Designing a nanobody against an SRPBCC domain-containing protein from Streptomyces

The target, a Streptomyces SRPBCC domain-containing protein, has this sequence: MAVLQLLIRLPRPMGQVWPSLSTAEGLAAWLTPVDVLQPRLDGMVTLGELGTGRVTAWDVDRIAEYTVAGGGRLRFHLEPDGESGTLLRFTLDTDDSDDSDDESATEQRWSSRFDRLTELLAE

The starting nanobody, numbered sequentially along its chain, has this one: QVQLVESGGGVVQTGDSLMLSCTVSGHVPNITGVGWFRQTPRKQREFVAAITVVVGYPIYGNSVKGRFTVSRDNAKNMVYLRMNSLKPEDTAVYFCAVLASSSPFAIDLTGKWYWGQGTQVTVSS

Predicted starting complex, target first:
Amino acid sequence: MAVLQLLIRLPRPMGQVWPSLSTAEGLAAWLTPVDVLQPRLDGMVTLGELGTGRVTAWDVDRIAEYTVAGGGRLRFHLEPDGESGTLLRFTLDTDDSDDSDDESATEQRWSSRFDRLTELLAE
Amino acid sequence: QVQLVESGGGVVQTGDSLMLSCTVSGHVPNITGVGWFRQTPRKQREFVAAITVVVGYPIYGNSVKGRFTVSRDNAKNMVYLRMNSLKPEDTAVYFCAVLASSSPFAIDLTGKWYWGQGTQVTVSS
């Protein structure tokens, strides 16, 4: 089951959001430095403090999923929201058995990251 | 403590419109979203629509997008759900809900929601 599910409305069409989720430069602008990203299913990915792993889902302009040690399974799913917007569904699935305080810290951390993404794309 | 009181439910025909209202009173720290869920007896509670409190962005579930409109009247502490083109599949108990979280931009479906008592909407074929 997912530990966290966030819905975020972004004021850009999917093709303008996708680079923020699918490129090293795009991810680094709001999430974490990226040393390696091979943009394809089963490509290698290193997401800074979140860890190293693989691309476990890849559907250009729609789905990017990174499964990394430490960070868990990070799924970004884009859907259109009108002609000029995107609904981002973020799902986090970790093998983390932490208590509720860690769950609150996880929500706050990811919420803060998505606040940055939202502000970036609103410029 | 927060109190959420829904009203406006009832029995309508397929294709009709209906507006639900919710009065939000009391105190919950860090409210970041307000909106609506629905539930039928054999399904889990389904997200219908919400508005982020600070920025005012409406977000809709896929099954109601284009047919339902969520809105707020801050002066009256009211939340509304306008439901157009109602179908038998929309038959459910509708719950007003508020979200306590840390982001003004995101609706956290796994977060802490406070629920009203619910109001029944029944759409006849």

Every structure and outcome we discuss is a computed prediction, and nothing comes from a binding measurement.

We begin with F105T, in the binder's CDR3 loop, where Phe105 lies against Asp115 and Thr118 on a target helix. The predicted effect is neutral, so phenylalanine stays. Threonine still touches Thr118 and forms a hydrogen bond to Asp115, which suggests that the aromatic ring is dispensable.

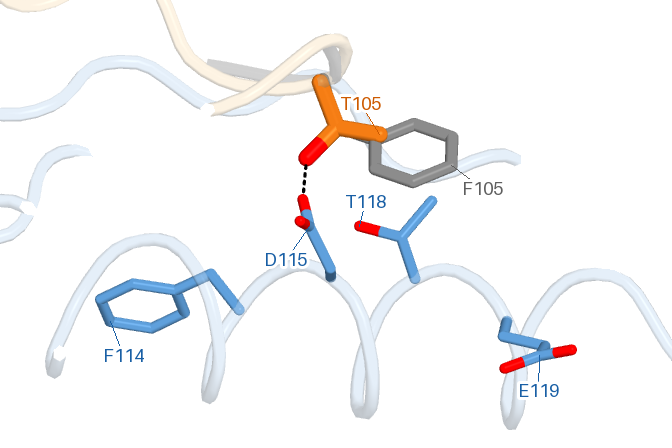
F105T beside target Asp115 and Thr118, with the old side chain gray, the new one orange and target residues blue. Throughout, dashed lines are the polar contacts of just the one model drawn; the description keeps to bonds found in a majority of the models.

The second trial is D108E. Asp108, also in CDR3, touches the target's Leu6 and sits near the negatively charged Glu107. This substitution is expected to hurt badly, and it is dropped. Glutamate touches more of the target, reaching Leu4, Leu6 and Glu107, but it presses one acid against another. The repulsion probably outweighs the added contact.

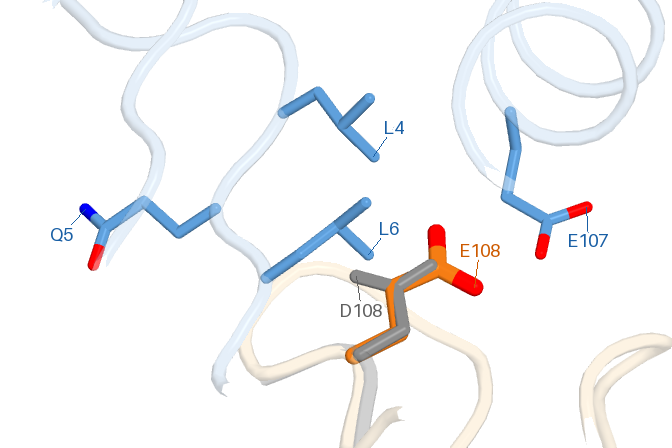
D108E with target Leu4, Leu6 and Glu107.

Next comes T110Q. The binder's Thr110 rests against Leu4 and Gln5 on a target strand and hydrogen bonds to the backbone of Gln5. The modelled interface deteriorates, so threonine remains. Glutamine preserves the hydrogen bond but gives up the close fit against both residues, perhaps because it is too long and flexible to settle there.

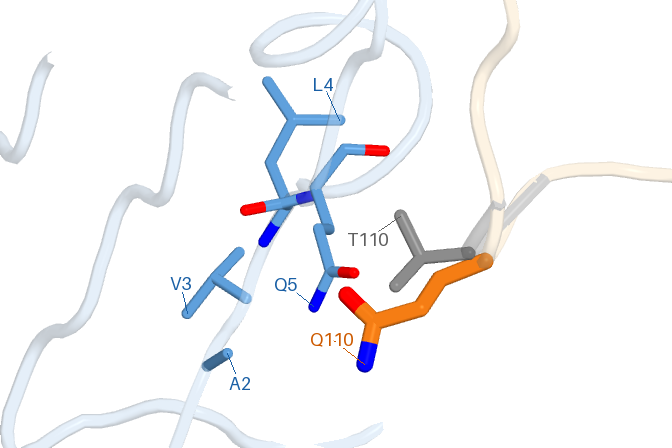
T110Q alongside target residues Ala2 through Gln5.

With F105N we return to the binder's phenylalanine lying against target Asp115 and Thr118. The result is a predicted gain, and this becomes the best design so far. Asparagine hydrogen bonds to Asp115. Elsewhere, binder Ile59 trades target Arg9 for Leu87, and binder Asn62 loses its bond to target Glu79. An amide plausibly suits an acidic neighbor better than a hydrophobic ring does, but threonine makes that hydrogen bond without a gain, so the bond alone is not the explanation.

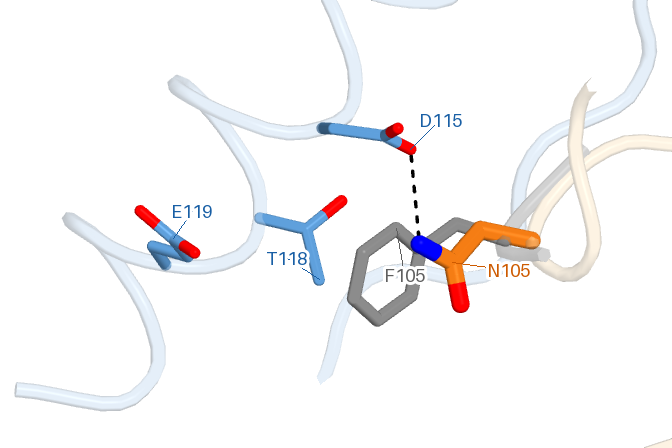
F105N near target Asp115, Thr118 and Glu119.

On that background, T110S removes a methyl group from the binder threonine that meets target Leu4 and Gln5. The predicted effect is negative, and serine is set aside. It still bonds to the Gln5 backbone but, like glutamine, loses the packing. That points to the methyl group as a useful part of the fit.

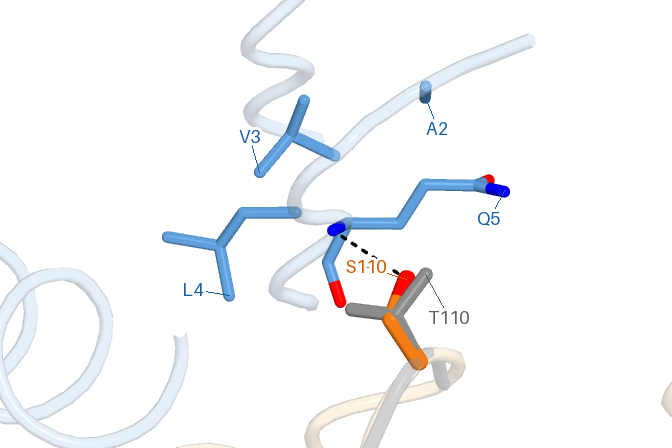
T110S next to target Leu4 and Gln5.

T110A takes away the hydroxyl as well, at the same position facing target Leu4 and Gln5. The modelled interface holds about level, and threonine is retained. Alanine loses the hydrogen bond but touches Leu4, so nonpolar contact with that leucine may matter more than the bond. We should be cautious, because the binder's hydrogen bonds to target Glu79 and Glu107 also change and could compensate.

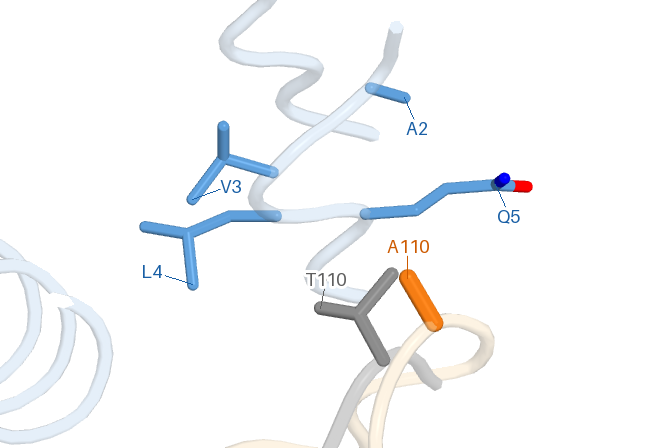
T110A with target Val3, Leu4 and Gln5.

Now consider L109I. The binder's Leu109 pairs backbone to backbone with target Gln5 and leans on target Leu7. This is a predicted loss, so leucine stays. Isoleucine keeps both interactions, and the contacts therefore do not explain the result. One possibility is that branching closer to the backbone fits this surface less comfortably.

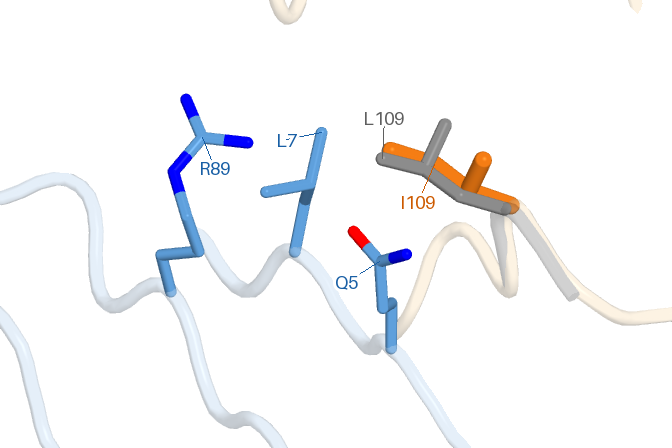
L109I among target Gln5, Leu7 and Arg89.

The eighth trial, D108I, replaces the binder aspartate that touches target Leu6 and lies near Glu107. It is expected to help, and Ile108 joins Asn105 in the best design so far. Isoleucine contacts both Leu6 and Glu107 without bringing a charge. Among other shifts, binder Ala106 meets target Ile8 and binder Asn105 meets target Thr118, while binder Ser102 loses its bond to Glu107. Taken with the glutamate result, this suggests a benefit from removing repulsion and giving Leu6 a hydrophobic partner.

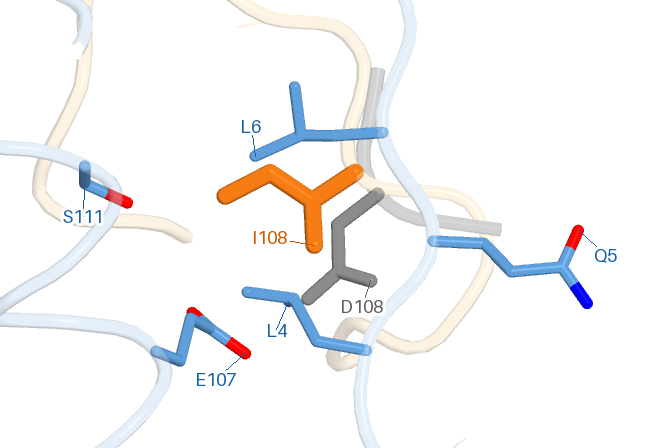
D108I with target Leu6, Glu107 and Ser111.

We move to CDR2 for I59S. Here the binder's Ile59 sits against a hydrophobic group of target residues, Leu7, Ile8 and Leu87. With serine the modelled interface deteriorates, and the substitution is discarded. The small polar side chain only grazes Leu7 and Leu87, probably leaving this greasy patch poorly covered.

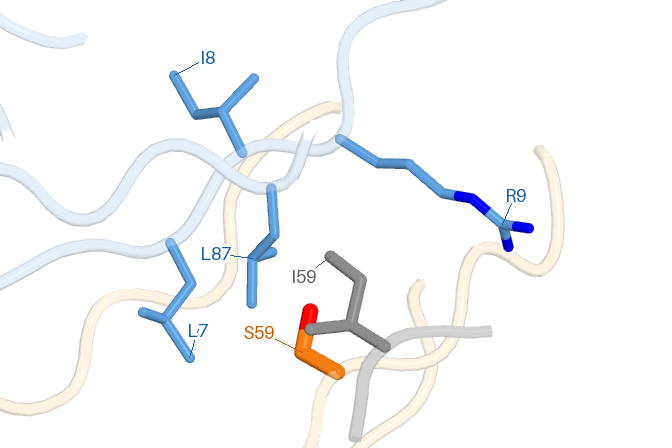
I59S facing target Leu7, Ile8 and Leu87.

Back in CDR3, S103K changes a serine that touches Ser111 and hydrogen bonds to Asp115 on the target helix. The predicted loss is large, so serine is kept. Lysine still contacts Ser111, but the bond to Asp115 disappears with no salt bridge in its place, and binder Asn105 loses touch with target Thr118. An opposite charge helps only if it can be positioned, and lysine may simply be too long here.

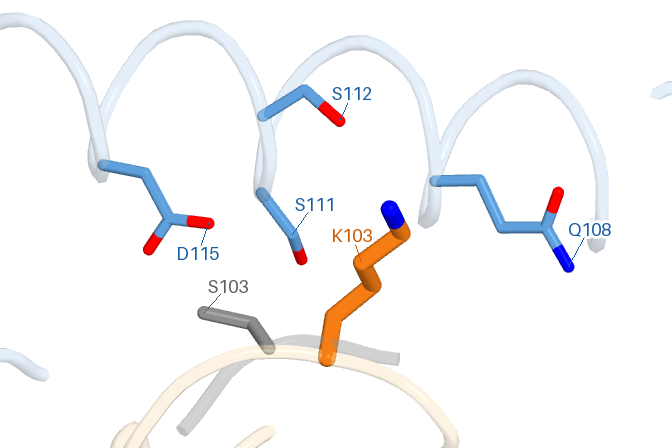
S103K beside target Gln108, Ser111 and Asp115.

L109Y puts an aromatic ring in place of the binder leucine that contacts target Gln5 and Leu7 and pairs with the Gln5 backbone. The predicted effect is strongly negative, and leucine remains. This variant cannot be placed reliably on the target, so we have no new contacts to interpret. The ring may be too bulky to let the two backbones pair.

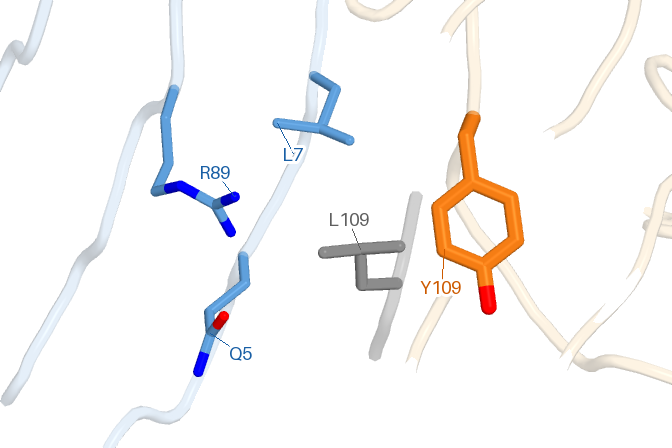
L109Y laid onto the earlier design's pose, with target Gln5, Leu7 and Arg89.

In the twelfth trial, N105Q lengthens the binder asparagine that bonds to target Asp115 and touches Thr118. There is neither a predicted gain nor a loss, and asparagine carries on. Glutamine reaches target Ile8 and moves its hydrogen bond to Thr118, while binder Ser103 loses its hold on the helix. The new contacts may roughly repay the lost ones.

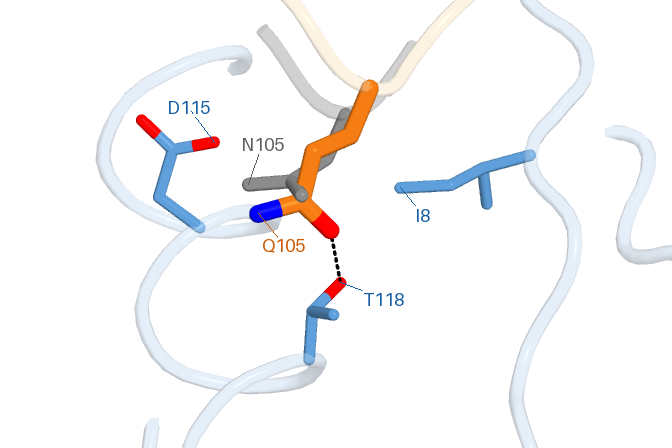
N105Q with target Ile8, Asp115 and Thr118.

T110Y is next. In the best design so far, Thr110 fits against target Leu4 and Gln5, and both its backbone and its side chain bond to the Gln5 backbone. The modelled interface deteriorates sharply, and tyrosine is rejected. No trustworthy arrangement of the complex emerges, so we can only suspect that a large ring crowds the closely paired strands.

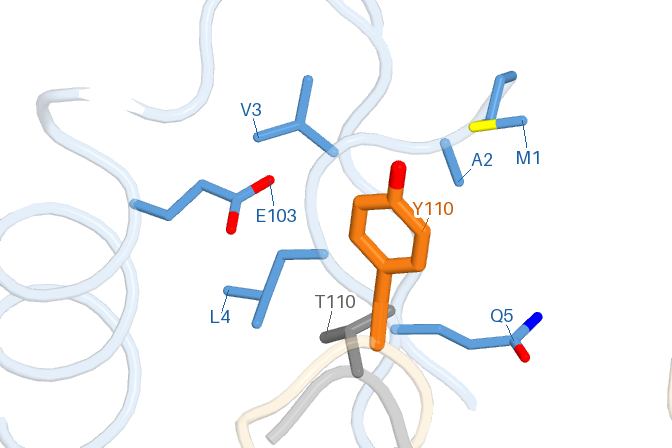
T110Y near target Met1 through Gln5, and Glu103.

Over in CDR2, Y57W enlarges a binder tyrosine that lies against target Arg9. The prediction is essentially unchanged, so tryptophan is not adopted. It keeps Arg9 and reaches target Pro11, and the backbone of binder Pro58 gains a hydrogen bond to Arg9. Additional contacts, we see, need not add up to a better design.

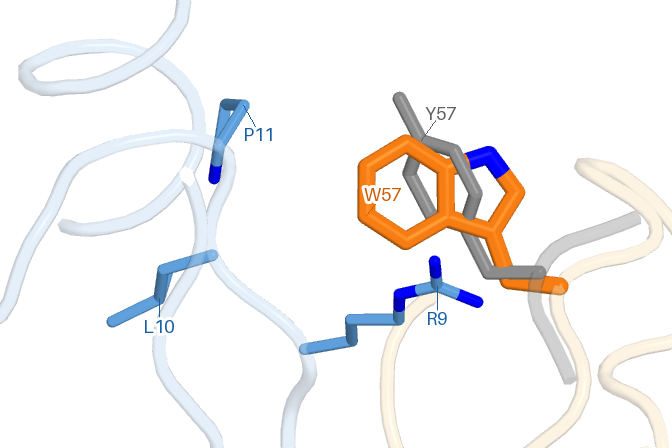
Y57W beside target Arg9, Leu10 and Pro11.

S102R alters a binder serine that only brushes Gln108, Ser111 and Asp115 on the target helix. It is expected neither to help nor to hurt, and serine stays. Arginine makes fuller contact with Gln108, but binder Ser103 lets go of Ser111 and Asp115, and binder Asn105 leaves target Thr118. This looks like another even trade along the helix.

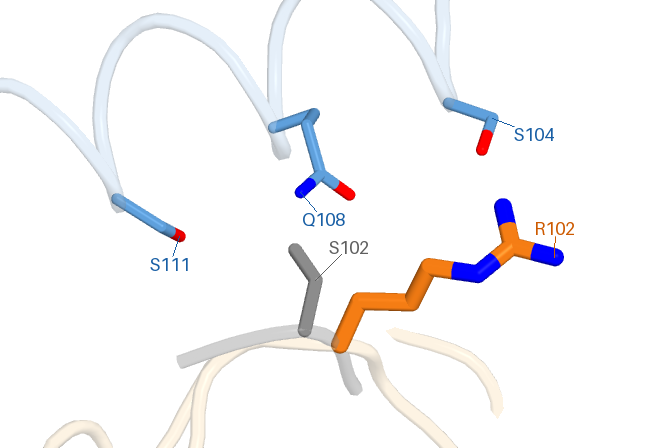
S102R with target Ser104, Gln108 and Ser111.

I59V trims a carbon from the binder isoleucine covering target Leu7, Ile8 and Leu87. The predicted effect is about neutral, leaving isoleucine in place. Valine gives up Ile8 but holds both leucines. Set beside the serine result, this suggests that hydrophobic cover of those leucines is what counts, with some latitude in size.

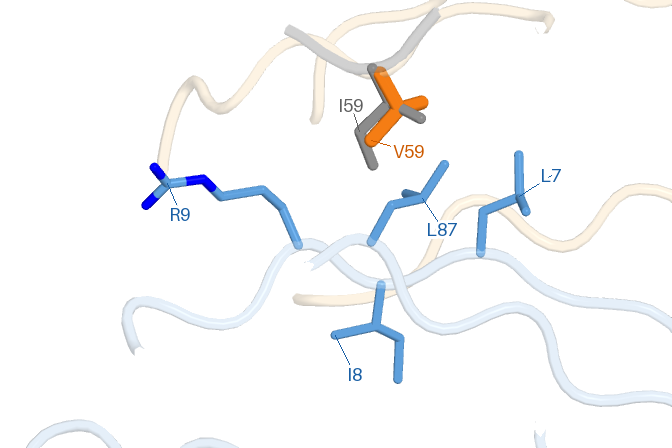
I59V facing target Leu7, Ile8, Arg9 and Leu87.

T110R brings a long, charged side chain to the binder position that touches target Leu4 and Gln5 and bonds to the Gln5 backbone. It is expected to hurt a great deal, so threonine is kept. Arginine bonds to the backbone of target Ala2 instead, and all of threonine's interactions vanish, including the backbone pairing. The new bond is apparently a poor replacement for that close fit.

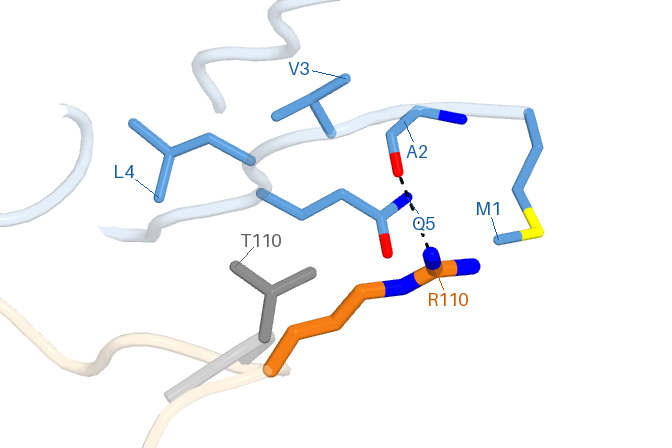
T110R alongside target Ala2, Leu4 and Gln5.

With Y57N, the binder tyrosine lying against target Arg9 becomes a small amide. The modelled interface improves, and the substitution is carried forward. Asparagine still touches Arg9, and the backbone of binder Pro58 gains a hydrogen bond to it. Tryptophan brings that same bond without a gain, so the contacts do not fully explain the difference. Perhaps a smaller polar neighbor accommodates the arginine more easily.

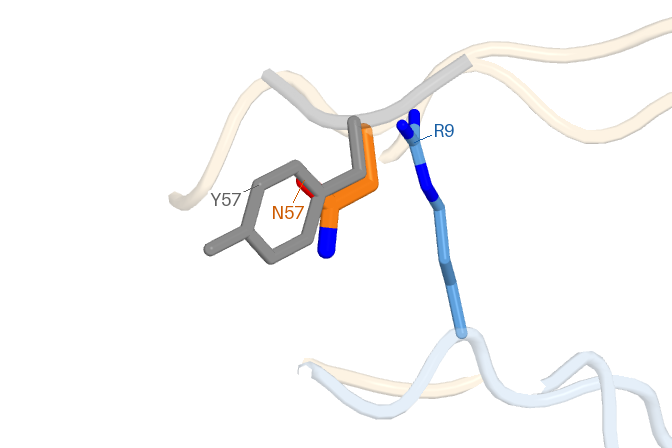
Y57N next to target Arg9.

The best design overall carries Y57N/F105N/D108I. It shows a large predicted gain over the start, and its interface is modelled with confidence. Its sequence is: QVQLVESGGGVVQTGDSLMLSCTVSGHVPNITGVGWFRQTPRKQREFVAAITVVVGNPIYGNSVKGRFTVSRDNAKNMVYLRMNSLKPEDTAVYFCAVLASSSPNAIILTGKWYWGQGTQVTVSS

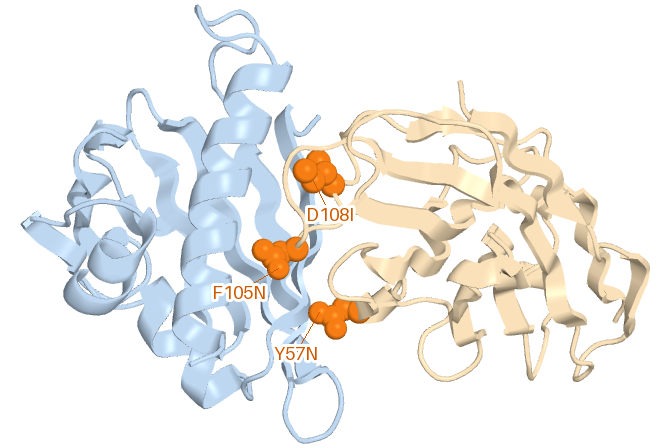
The final complex, with the target pale blue, the binder pale orange and the side chains of Y57N/F105N/D108I as orange spheres.

So what does this target want from a binder? The predictions favor a CDR3 that runs along the target's first strand, with binder Ile107, Leu109 and Thr110 pairing with the backbone of target Leu7 and Gln5. In that stretch of the binder, they favor an uncharged, hydrophobic residue at 108, leucine at 109, and a compact residue at 110 that touches target Leu4, either threonine or alanine.

Around this core, they favor serine at binder position 103 and an amide at 105, facing Asp115 and Thr118 on the target helix. In CDR2, they favor isoleucine or valine at 59 over target Leu7 and Leu87, and asparagine at 57 beside target Arg9. The binder's framework adds Phe47 against target Leu7 and Lys65 bonded to the backbone of target Pro80, though neither is varied here.

The things to avoid in the binder, by these predictions, are an acid at 108, isoleucine or tyrosine at 109, serine or a long or bulky side chain at 110, lysine at 103, and a small polar residue at 59.